Mutating a nanobody against the protease Prp

The target is Prp, a ribosomal processing cysteine protease from Bacillota: MVSILIKRDLSGLLCGFTCSGHADYSDKGFDIVCSGISALTQTTLLALNQLVDLELQVEAEPKTGFLDCKWSPDDPLKQAQADLLVGAMRLGLSEIQKLYPKNLKLLEVEV

The starting binder is a nanobody of 113 residues: EVQLVESGGGVVQPGGSLRLSCVASRITYSLLIMAWYRQTPGNQRDWLATILIMGATEYADSVKGRFTVSRDNAKNTVYLQMNSLRPEDTALYYCRDENKGYWGQGTLVTVSS

The two are predicted to dock like this:
């Protein structure tokens, strides 16, 4: 089971996301789900950094499949761009969850 | 502006080992996709190795099996472990942020008897 938390601050602004859980010990189609999730989350992280020029705080633990990405929503233009990129990531992850509901749990939380 | 800072270069005998380090000048800047390059005088910078945020790595054939790139995300540091060094490994070694295009100033490695 991979859990993805999309995080909003107290004002409702997107401020991060967390990916956790990697059960890559099973070969029967589970690797393709993990690969799709990794591509979506890491591409979004890279785009936020390069294309939006957000200063990200990133923590990663490969052994557990943990990836945490955070930023401060202090520029409205950059925040609108971040909203679009995270929205695209959510669309892709939602489609994976529909096809593999036992392998992906997508949540939104306030932090 | 972020500066990358390499360290750990020096003089070593053939067959020896060195470990290079790369850090960002600003402690809050997270290192993402990072790579090592080297350059000899009069030549272009040659790619050696890349490491992704989750630890996946790729190496140039010329160094595969001798060099290992690694990262310590708690220290926000990327390393290049160089083993079985040869005179042809003598070069200026750079780390690069592949996502933002930032370069370090380089650290010199000399392999000579």
């Amino acid at each position: 089971m991979v859990s993805i938390l999309i995080k909003r601050d107290l004002s409702g602004l997107l401020c991060g996301f967390t990916c956790s859980g990697h059960a890559d010990y099973s070969d029967k189609g589970f690797d393709i789900v993990c690969s799709g999730i990794s591509a979506l989350t890491q591409t979004t992280l890279l785009a936020l950094n390069q294309l939006v020029d957000l200063e990200l705080q990133v923590e990663a633990e490969p052994k557990t499949g943990f990836l945490d990405c955070k930023w401060s929503p202090d520029d409205p233009l950059k925040q609108a761009q971040a909203d679009l990129l995270v929205g695209a990531m959510r669309l892709g992850l939602s489609e994976i969850q529909k096809l593999y509901p036992k392998n992906l749990k997508l949540l939104e939380v306030e932090v | 502006e972020v500066q990358l800072v390499e360290s750990g270069g020096g003089v070593v005998q053939p067959g020896g080992s060195l470990r290079l380090s790369c850090v960002a000048s600003r402690i809050t800047y997270s290192l993402l996709i990072m790579a090592w390059y080297r350059q000899t005088p009069g030549n272009q910078r040659d790619w050696l190795a890349t490491i992704l945020i989750m630890g996946a790595t790729e190496y140039a054939d010329s160094v595969k099996g001798r060099f290992t790139v690694s990262r310590d995300n708690a220290k926000n540091t990327v390393y290049l472990q160089m083993n079985s060094l040869r005179p042809e490994d003598t070069a200026l070694y750079y780390c690069r942020d592949e996502n933002k295009g930032y370069w370090g100033q380089g650290t010199l490695v000399t392999v000579s008897s």

The site on the target combines a helical face, including Leu45, Leu46, Asn49 and Gln50, with loop residues Asp53 and Leu56 and strand residues such as Val58, Ala60, Gly65 and Leu67. The nanobody meets it with all three CDR loops and framework residue Asn73. Numbering runs sequentially along each chain, without an antibody scheme.

Nothing here is measured in a laboratory: every structure and outcome is a computed prediction. Each candidate carries one mutation and is compared with the working design, the best one up to that point.

Does the S30L candidate outperform the starting design in binding the target?

Result: No, it is predicted to underperform by a wide margin. Ser30, in the binder's CDR1, hydrogen bonds to the backbone of target Leu56 and Val58 and rests against Val58. With leucine, the complex cannot be modelled reliably. Leucine's side chain offers no hydrogen bond and needs more room, and either could explain the loss. Ser30 stays.

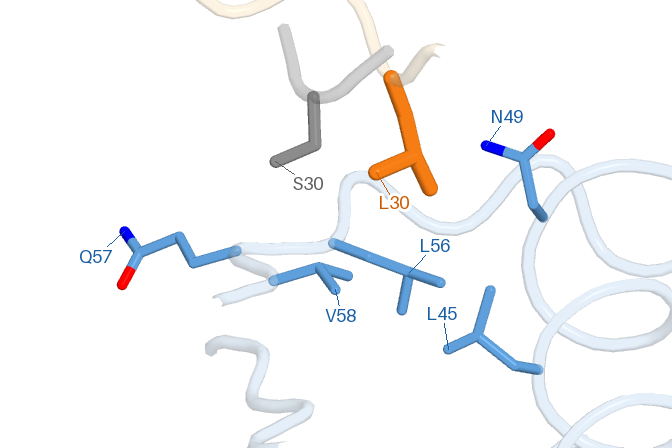
S30L near target Leu45, Asn49, Leu56, Gln57 and Val58, with the old side chain gray, the new one orange and the target's residues blue. In every panel, a dashed line is a polar contact in that particular model; the description keeps to bonds found in a majority of the models.

Does L52R improve binding to the target?

Result: Yes, predicted binding improves. Position 52 lies in the binder's CDR2, where neither leucine nor arginine makes lasting contact with the target. The mutation trades a hydrophobic side chain for a charged one, but the contacts do not explain the gain. L52R joins the working design.

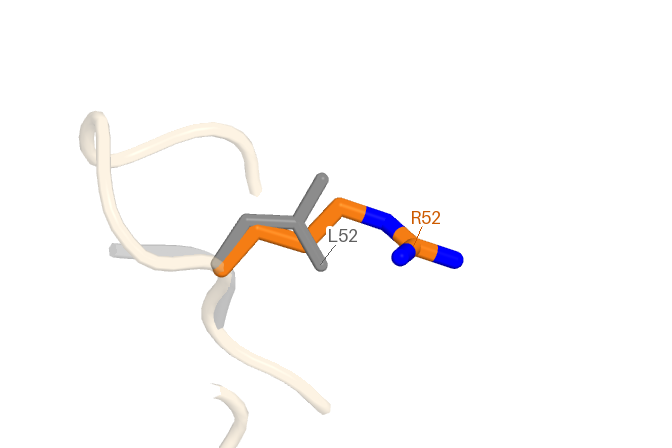
L52R, with no target residue close enough to be drawn.

How does I33L alter the way the binder recognises the target?

Result: Predicted recognition improves. Ile33 in CDR1 lies against Leu46 on the target's helix, whereas leucine only grazes it. Elsewhere, binder Ile53 gains hydrophobic contact with target Val58 and Ala60. Leucine is the same size as isoleucine but branches farther from the backbone, which may let CDR2 settle closer to the target's strand. I33L is carried forward.

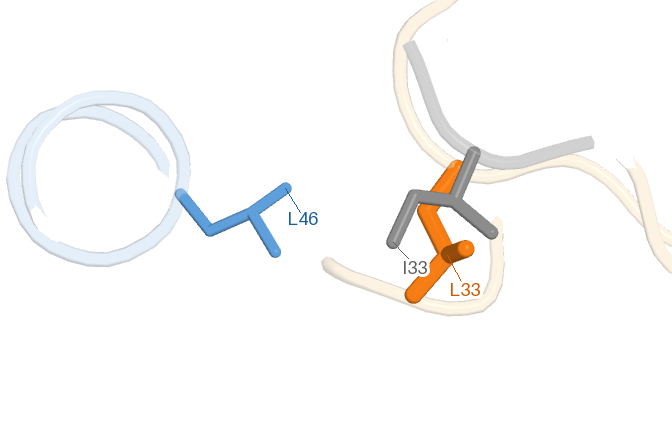
I33L beside target Leu46.

What is N99E likely to do to binding?

Result: It is predicted to diminish it sharply. Asn99 in the binder's CDR3 hydrogen bonds to the backbone of target Leu46 and to Asn49 and Gln50, while nestling against Leu46 and Gln50. Its own backbone also bonds to Gln50. The glutamate candidate has no dependable placement on the target. Glutamate is longer, negatively charged and lacks asparagine's donor group, so it probably cannot sustain this network. Asn99 is retained.

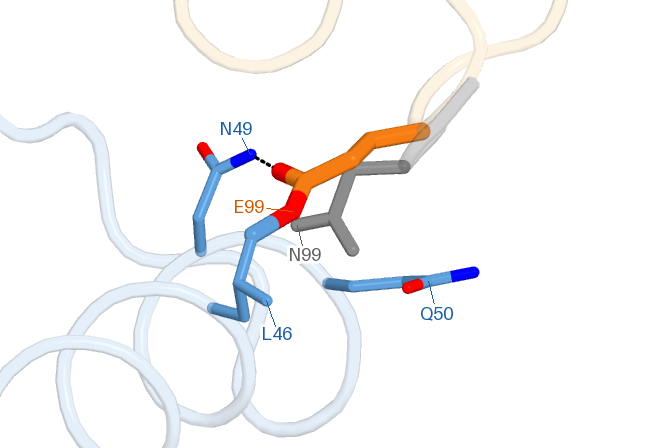
N99E with target Leu46, Asn49 and Gln50.

Does A56G compromise recognition of the target?

Result: No, predicted recognition is about the same. Neither alanine nor glycine at this CDR2 position touches the target consistently, so removing the methyl group plausibly costs little. Binder Leu33 makes fuller contact with target Leu46 in this candidate, without a clear overall benefit. The working design keeps Ala56.

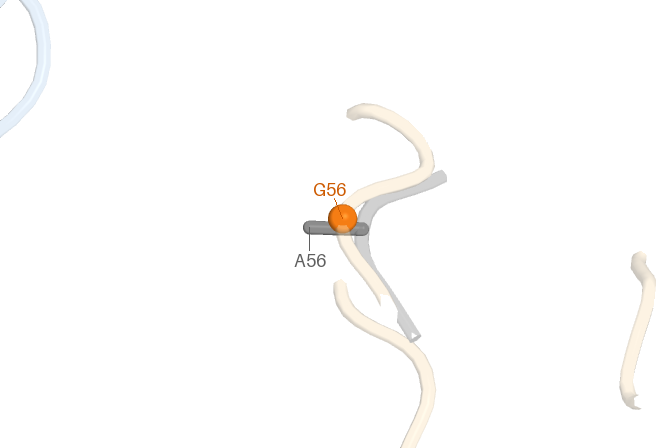
A56G, with no target residue near enough to appear.

Would the K100N candidate bind the target better than the working design?

Result: No, it is expected to do far worse. Lys100 in CDR3 lies along target Asn49, hydrogen bonds to its backbone and forms a salt bridge with Asp53. With asparagine, the prediction settles on no convincing complex. A short, neutral amide cannot form that salt bridge and probably lacks the reach to replace lysine's other contacts. The mutation is dropped.

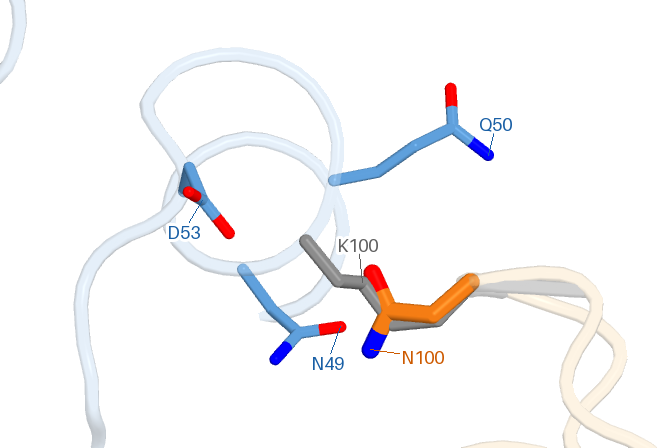
K100N laid onto the earlier design's pose, with target Asn49, Gln50 and Asp53.

Does M54A strengthen binding to the target?

Result: No, it makes predicted binding much worse. Met54 in the binder's CDR2 fits against target Pro62, Gly65 and Leu67, a largely nonpolar patch. The alanine candidate cannot be positioned with confidence. A lone methyl group would leave most of that patch uncovered, which likely removes an important anchor. Met54 stays.

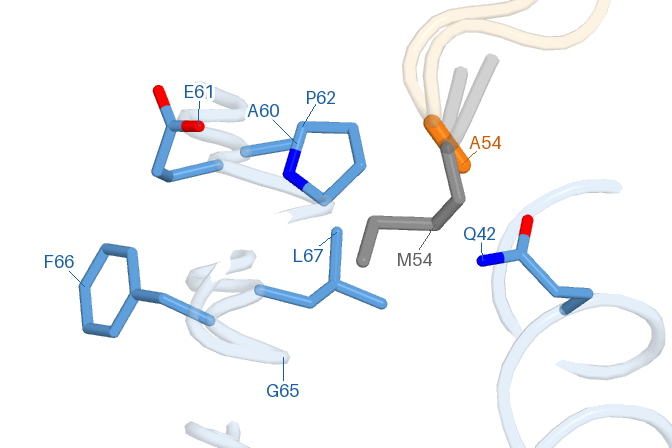
M54A with the target patch that includes Gln42, Pro62, Gly65, Phe66 and Leu67.

How does S30N change the binder's recognition of the target?

Result: Recognition is predicted to improve. Like serine, Asn30 hydrogen bonds to the backbone of target Leu56 and leans on Val58, though the bond to the Val58 backbone goes. Binder Leu33 now sits against target Leu46. Meanwhile, binder Arg26 loses its salt bridge with target Glu55, and binder Asn99 loses its side-chain bond to Gln50 but keeps the backbone one.

A compact polar side chain seems to suit this stretch of target backbone, as leucine did not. With contacts both gained and lost, however, the reason asparagine beats serine is unclear. S30N enters the working design.

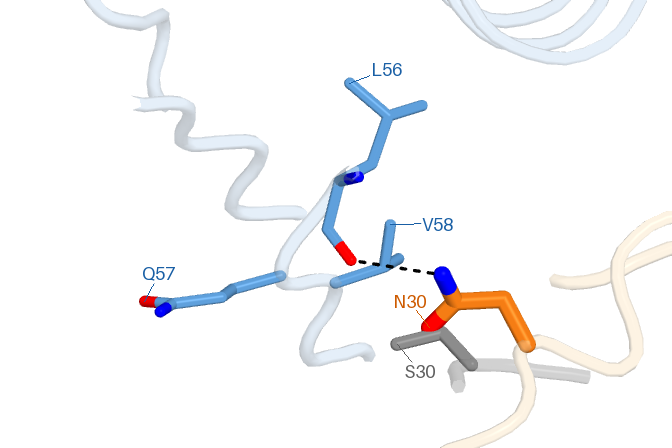
S30N beside target Leu56, Gln57 and Val58.

What is the likely effect of N99V on binding?

Result: A large predicted loss. In the working design, binder Asn99 still touches target Leu46 and hydrogen bonds to its backbone, to Asn49 and, through its own backbone, to Gln50. Valine yields no trustworthy model of the complex. It is close to asparagine in size but has no polar group, suggesting that filling the space is not enough. The mutation is set aside.

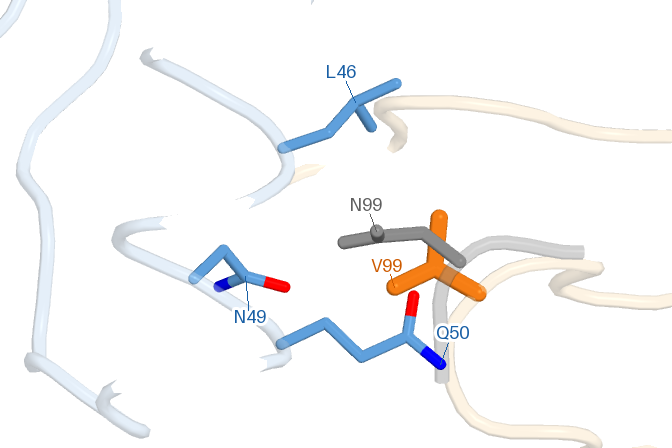
N99V with target Leu46, Asn49 and Gln50.

Does K100L impair recognition of the target?

Result: Yes, predicted recognition is severely impaired. Leucine only brushes target Asn49 and Gln50. Gone are lysine's salt bridge with Asp53 and its hydrogen bond to the Asn49 backbone. Leucine can mimic part of lysine's hydrocarbon stem, but that appears to be of little use without the charged tip. Lys100 remains.

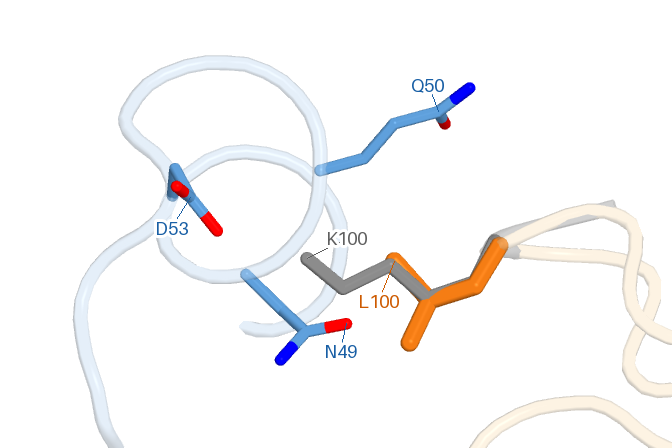
K100L with target Asn49, Gln50 and Asp53.

Does the M54L candidate outdo the working design in binding the target?

Result: No, it falls far short in the prediction. Binder Met54 now contacts target Gln42 and Phe66 as well as Pro62, Gly65 and Leu67. Although leucine is similarly hydrophobic, it leaves the binder's placement unresolved. Together with the alanine candidate, this suggests that the patch needs the reach and flexibility of methionine's unbranched chain. Met54 is kept.

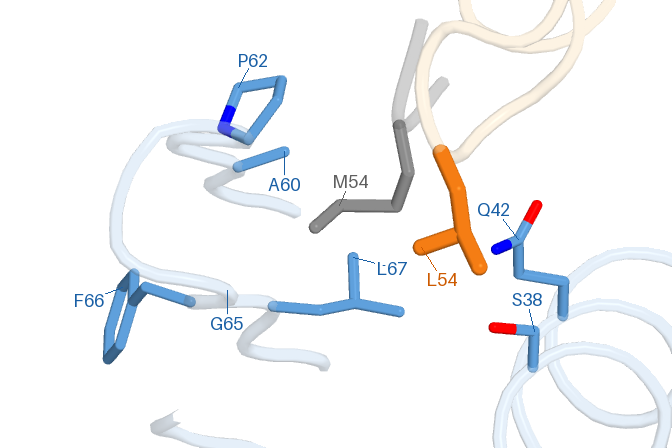
M54L laid onto the earlier design's pose, with target residues including Gln42, Pro62, Gly65, Phe66 and Leu67.

Does N99H improve binding to the target?

Result: No, computed binding is much worse. No reliable complex emerges when histidine replaces the binder asparagine that engages target Leu46, Asn49 and Gln50. Histidine can donate and accept hydrogen bonds, but its ring is bulkier and presents them at different angles. Given glutamate and valine too, this spot seems to require both the size and the bonding pattern of asparagine. The working design is unchanged.

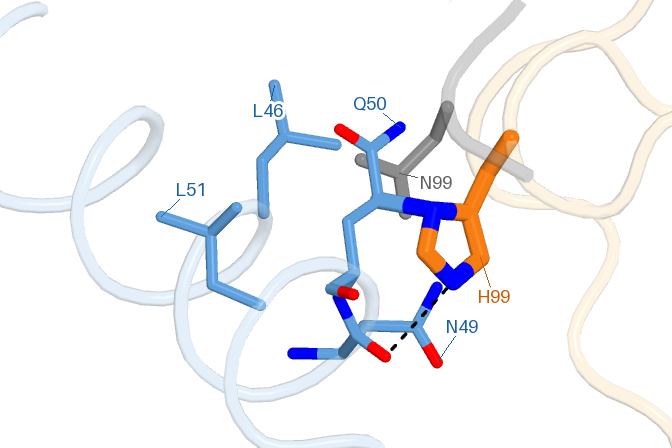
N99H with target Leu46, Asn49, Gln50 and Leu51.

How does L33W affect the way the binder recognises the target?

Result: Predicted recognition worsens greatly. Binder Leu33 makes a simple hydrophobic contact with target Leu46, and with tryptophan the binding arrangement becomes uncertain. Isoleucine and leucine both fit here, so the large indole ring probably crowds the helix or neighbouring binder residues. Leu33 stays.

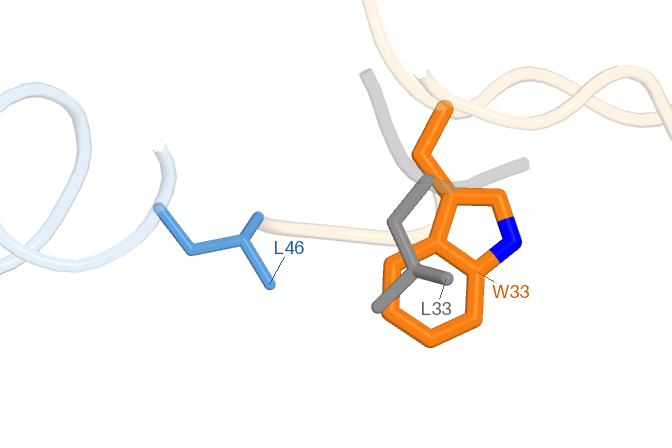
L33W beside target Leu46.

What is N30R likely to do to binding?

Result: It is expected to diminish it greatly. Arg30 still touches target Val58, but hydrogen bonds to that residue's backbone in place of Leu56's. Binder Asn99 regains its side-chain bond and close contact with Gln50. However, binder Leu32 loses contact with target Leu46, and binder Lys100 loses its bond to the Asn49 backbone. The long arginine may shift the binder's seating on the helix; both better residues here, serine and asparagine, are small and bond to Leu56. Asn30 is retained.

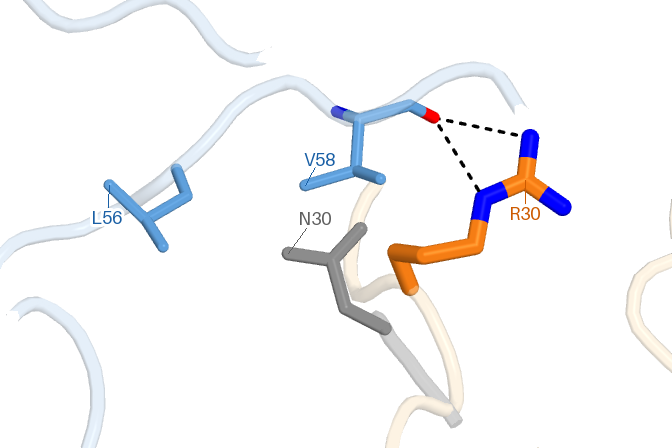
N30R beside target Leu56 and Val58.

Does K100S compromise recognition of the target?

Result: Yes, heavily, according to the prediction. Lysine's contacts with target Asn49 and Asp53 give way to a complex that cannot be modelled with assurance. Serine is polar but short and uncharged, so, as with asparagine, polarity alone seems a poor substitute for reach and charge. The mutation is not adopted.

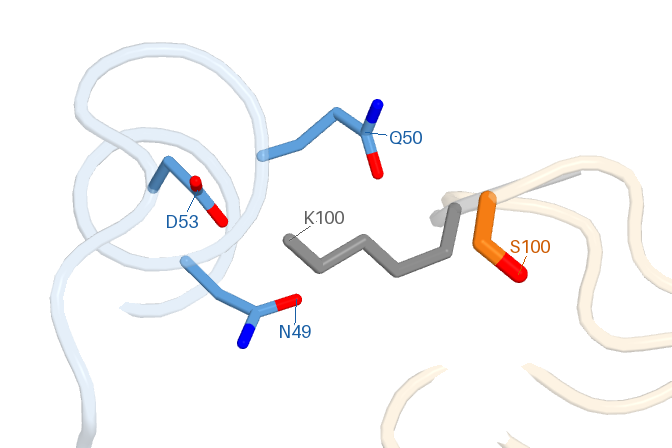
K100S with target Asn49, Gln50 and Asp53.

Does the K100Y candidate outperform the working design in binding the target?

Result: No, it is predicted to underperform badly, with no dependable binding arrangement. Tyrosine has length and a hydroxyl group, but its rigid, neutral side chain cannot reproduce lysine's flexible path past target Asn49 to a salt bridge with Asp53. Every replacement tried at binder position 100 removes the positive charge, making that the likeliest shared cause. Lys100 stays.

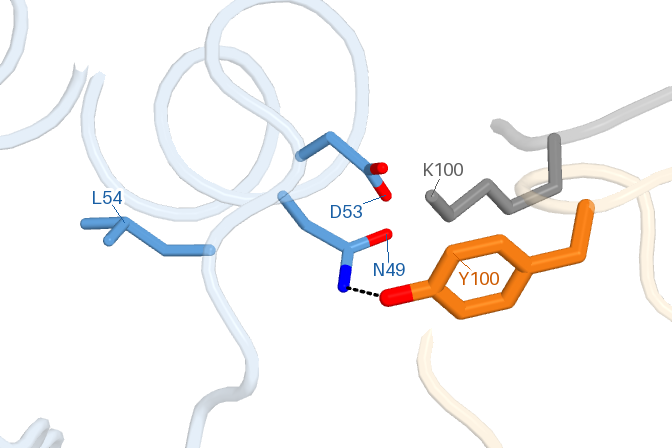
K100Y with target Asn49, Asp53 and Leu54.

The best design overall carries S30N, I33L and L52R. Its interface is modelled with confidence, and it is predicted to bind far better than the starting nanobody.

Its sequence is: EVQLVESGGGVVQPGGSLRLSCVASRITYNLLLMAWYRQTPGNQRDWLATIRIMGATEYADSVKGRFTVSRDNAKNTVYLQMNSLRPEDTALYYCRDENKGYWGQGTLVTVSS

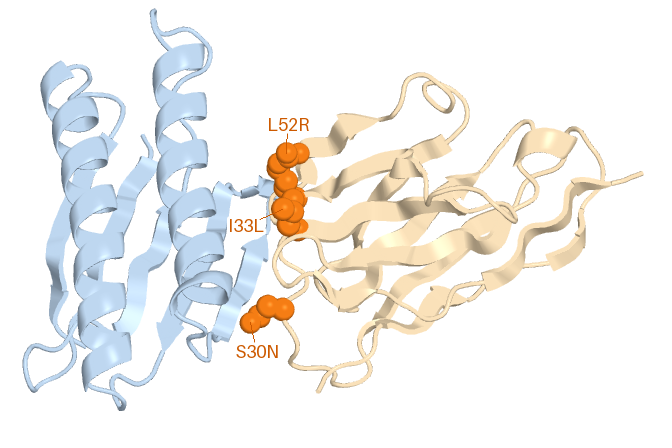
The whole final complex, with the target pale blue, the binder pale orange and the side chains that differ from the start as orange spheres.

What does this target want from a binder?

The predictions favor three anchors. Binder position 54 suits methionine, whose flexible hydrophobic chain covers the patch around target Pro62, Gly65 and Leu67. Position 99 suits asparagine, a compact amide that hydrogen bonds along the helix bearing Leu46, Asn49 and Gln50. Position 100 suits lysine, long and positively charged, reaching past Asn49 to Asp53.

Around these, the predictions favor a small polar residue at binder position 30, preferably asparagine, to bond with the target's Leu56 backbone, and a medium aliphatic one at 33, preferably leucine, against Leu46. Arginine is preferred over leucine at 52 for reasons the contacts do not reveal, while 56 tolerates alanine or glycine. Binder Leu32 also contacts target Leu45, Leu46, Asn49 and Val58, and binder Ile53 and Asn73 engage Ala60, but no candidate tests alternatives there.

The predictions argue against bulky side chains at 30 or 33, shortening or branching the one at 54, replacing the amide at 99, and removing the charge at 100.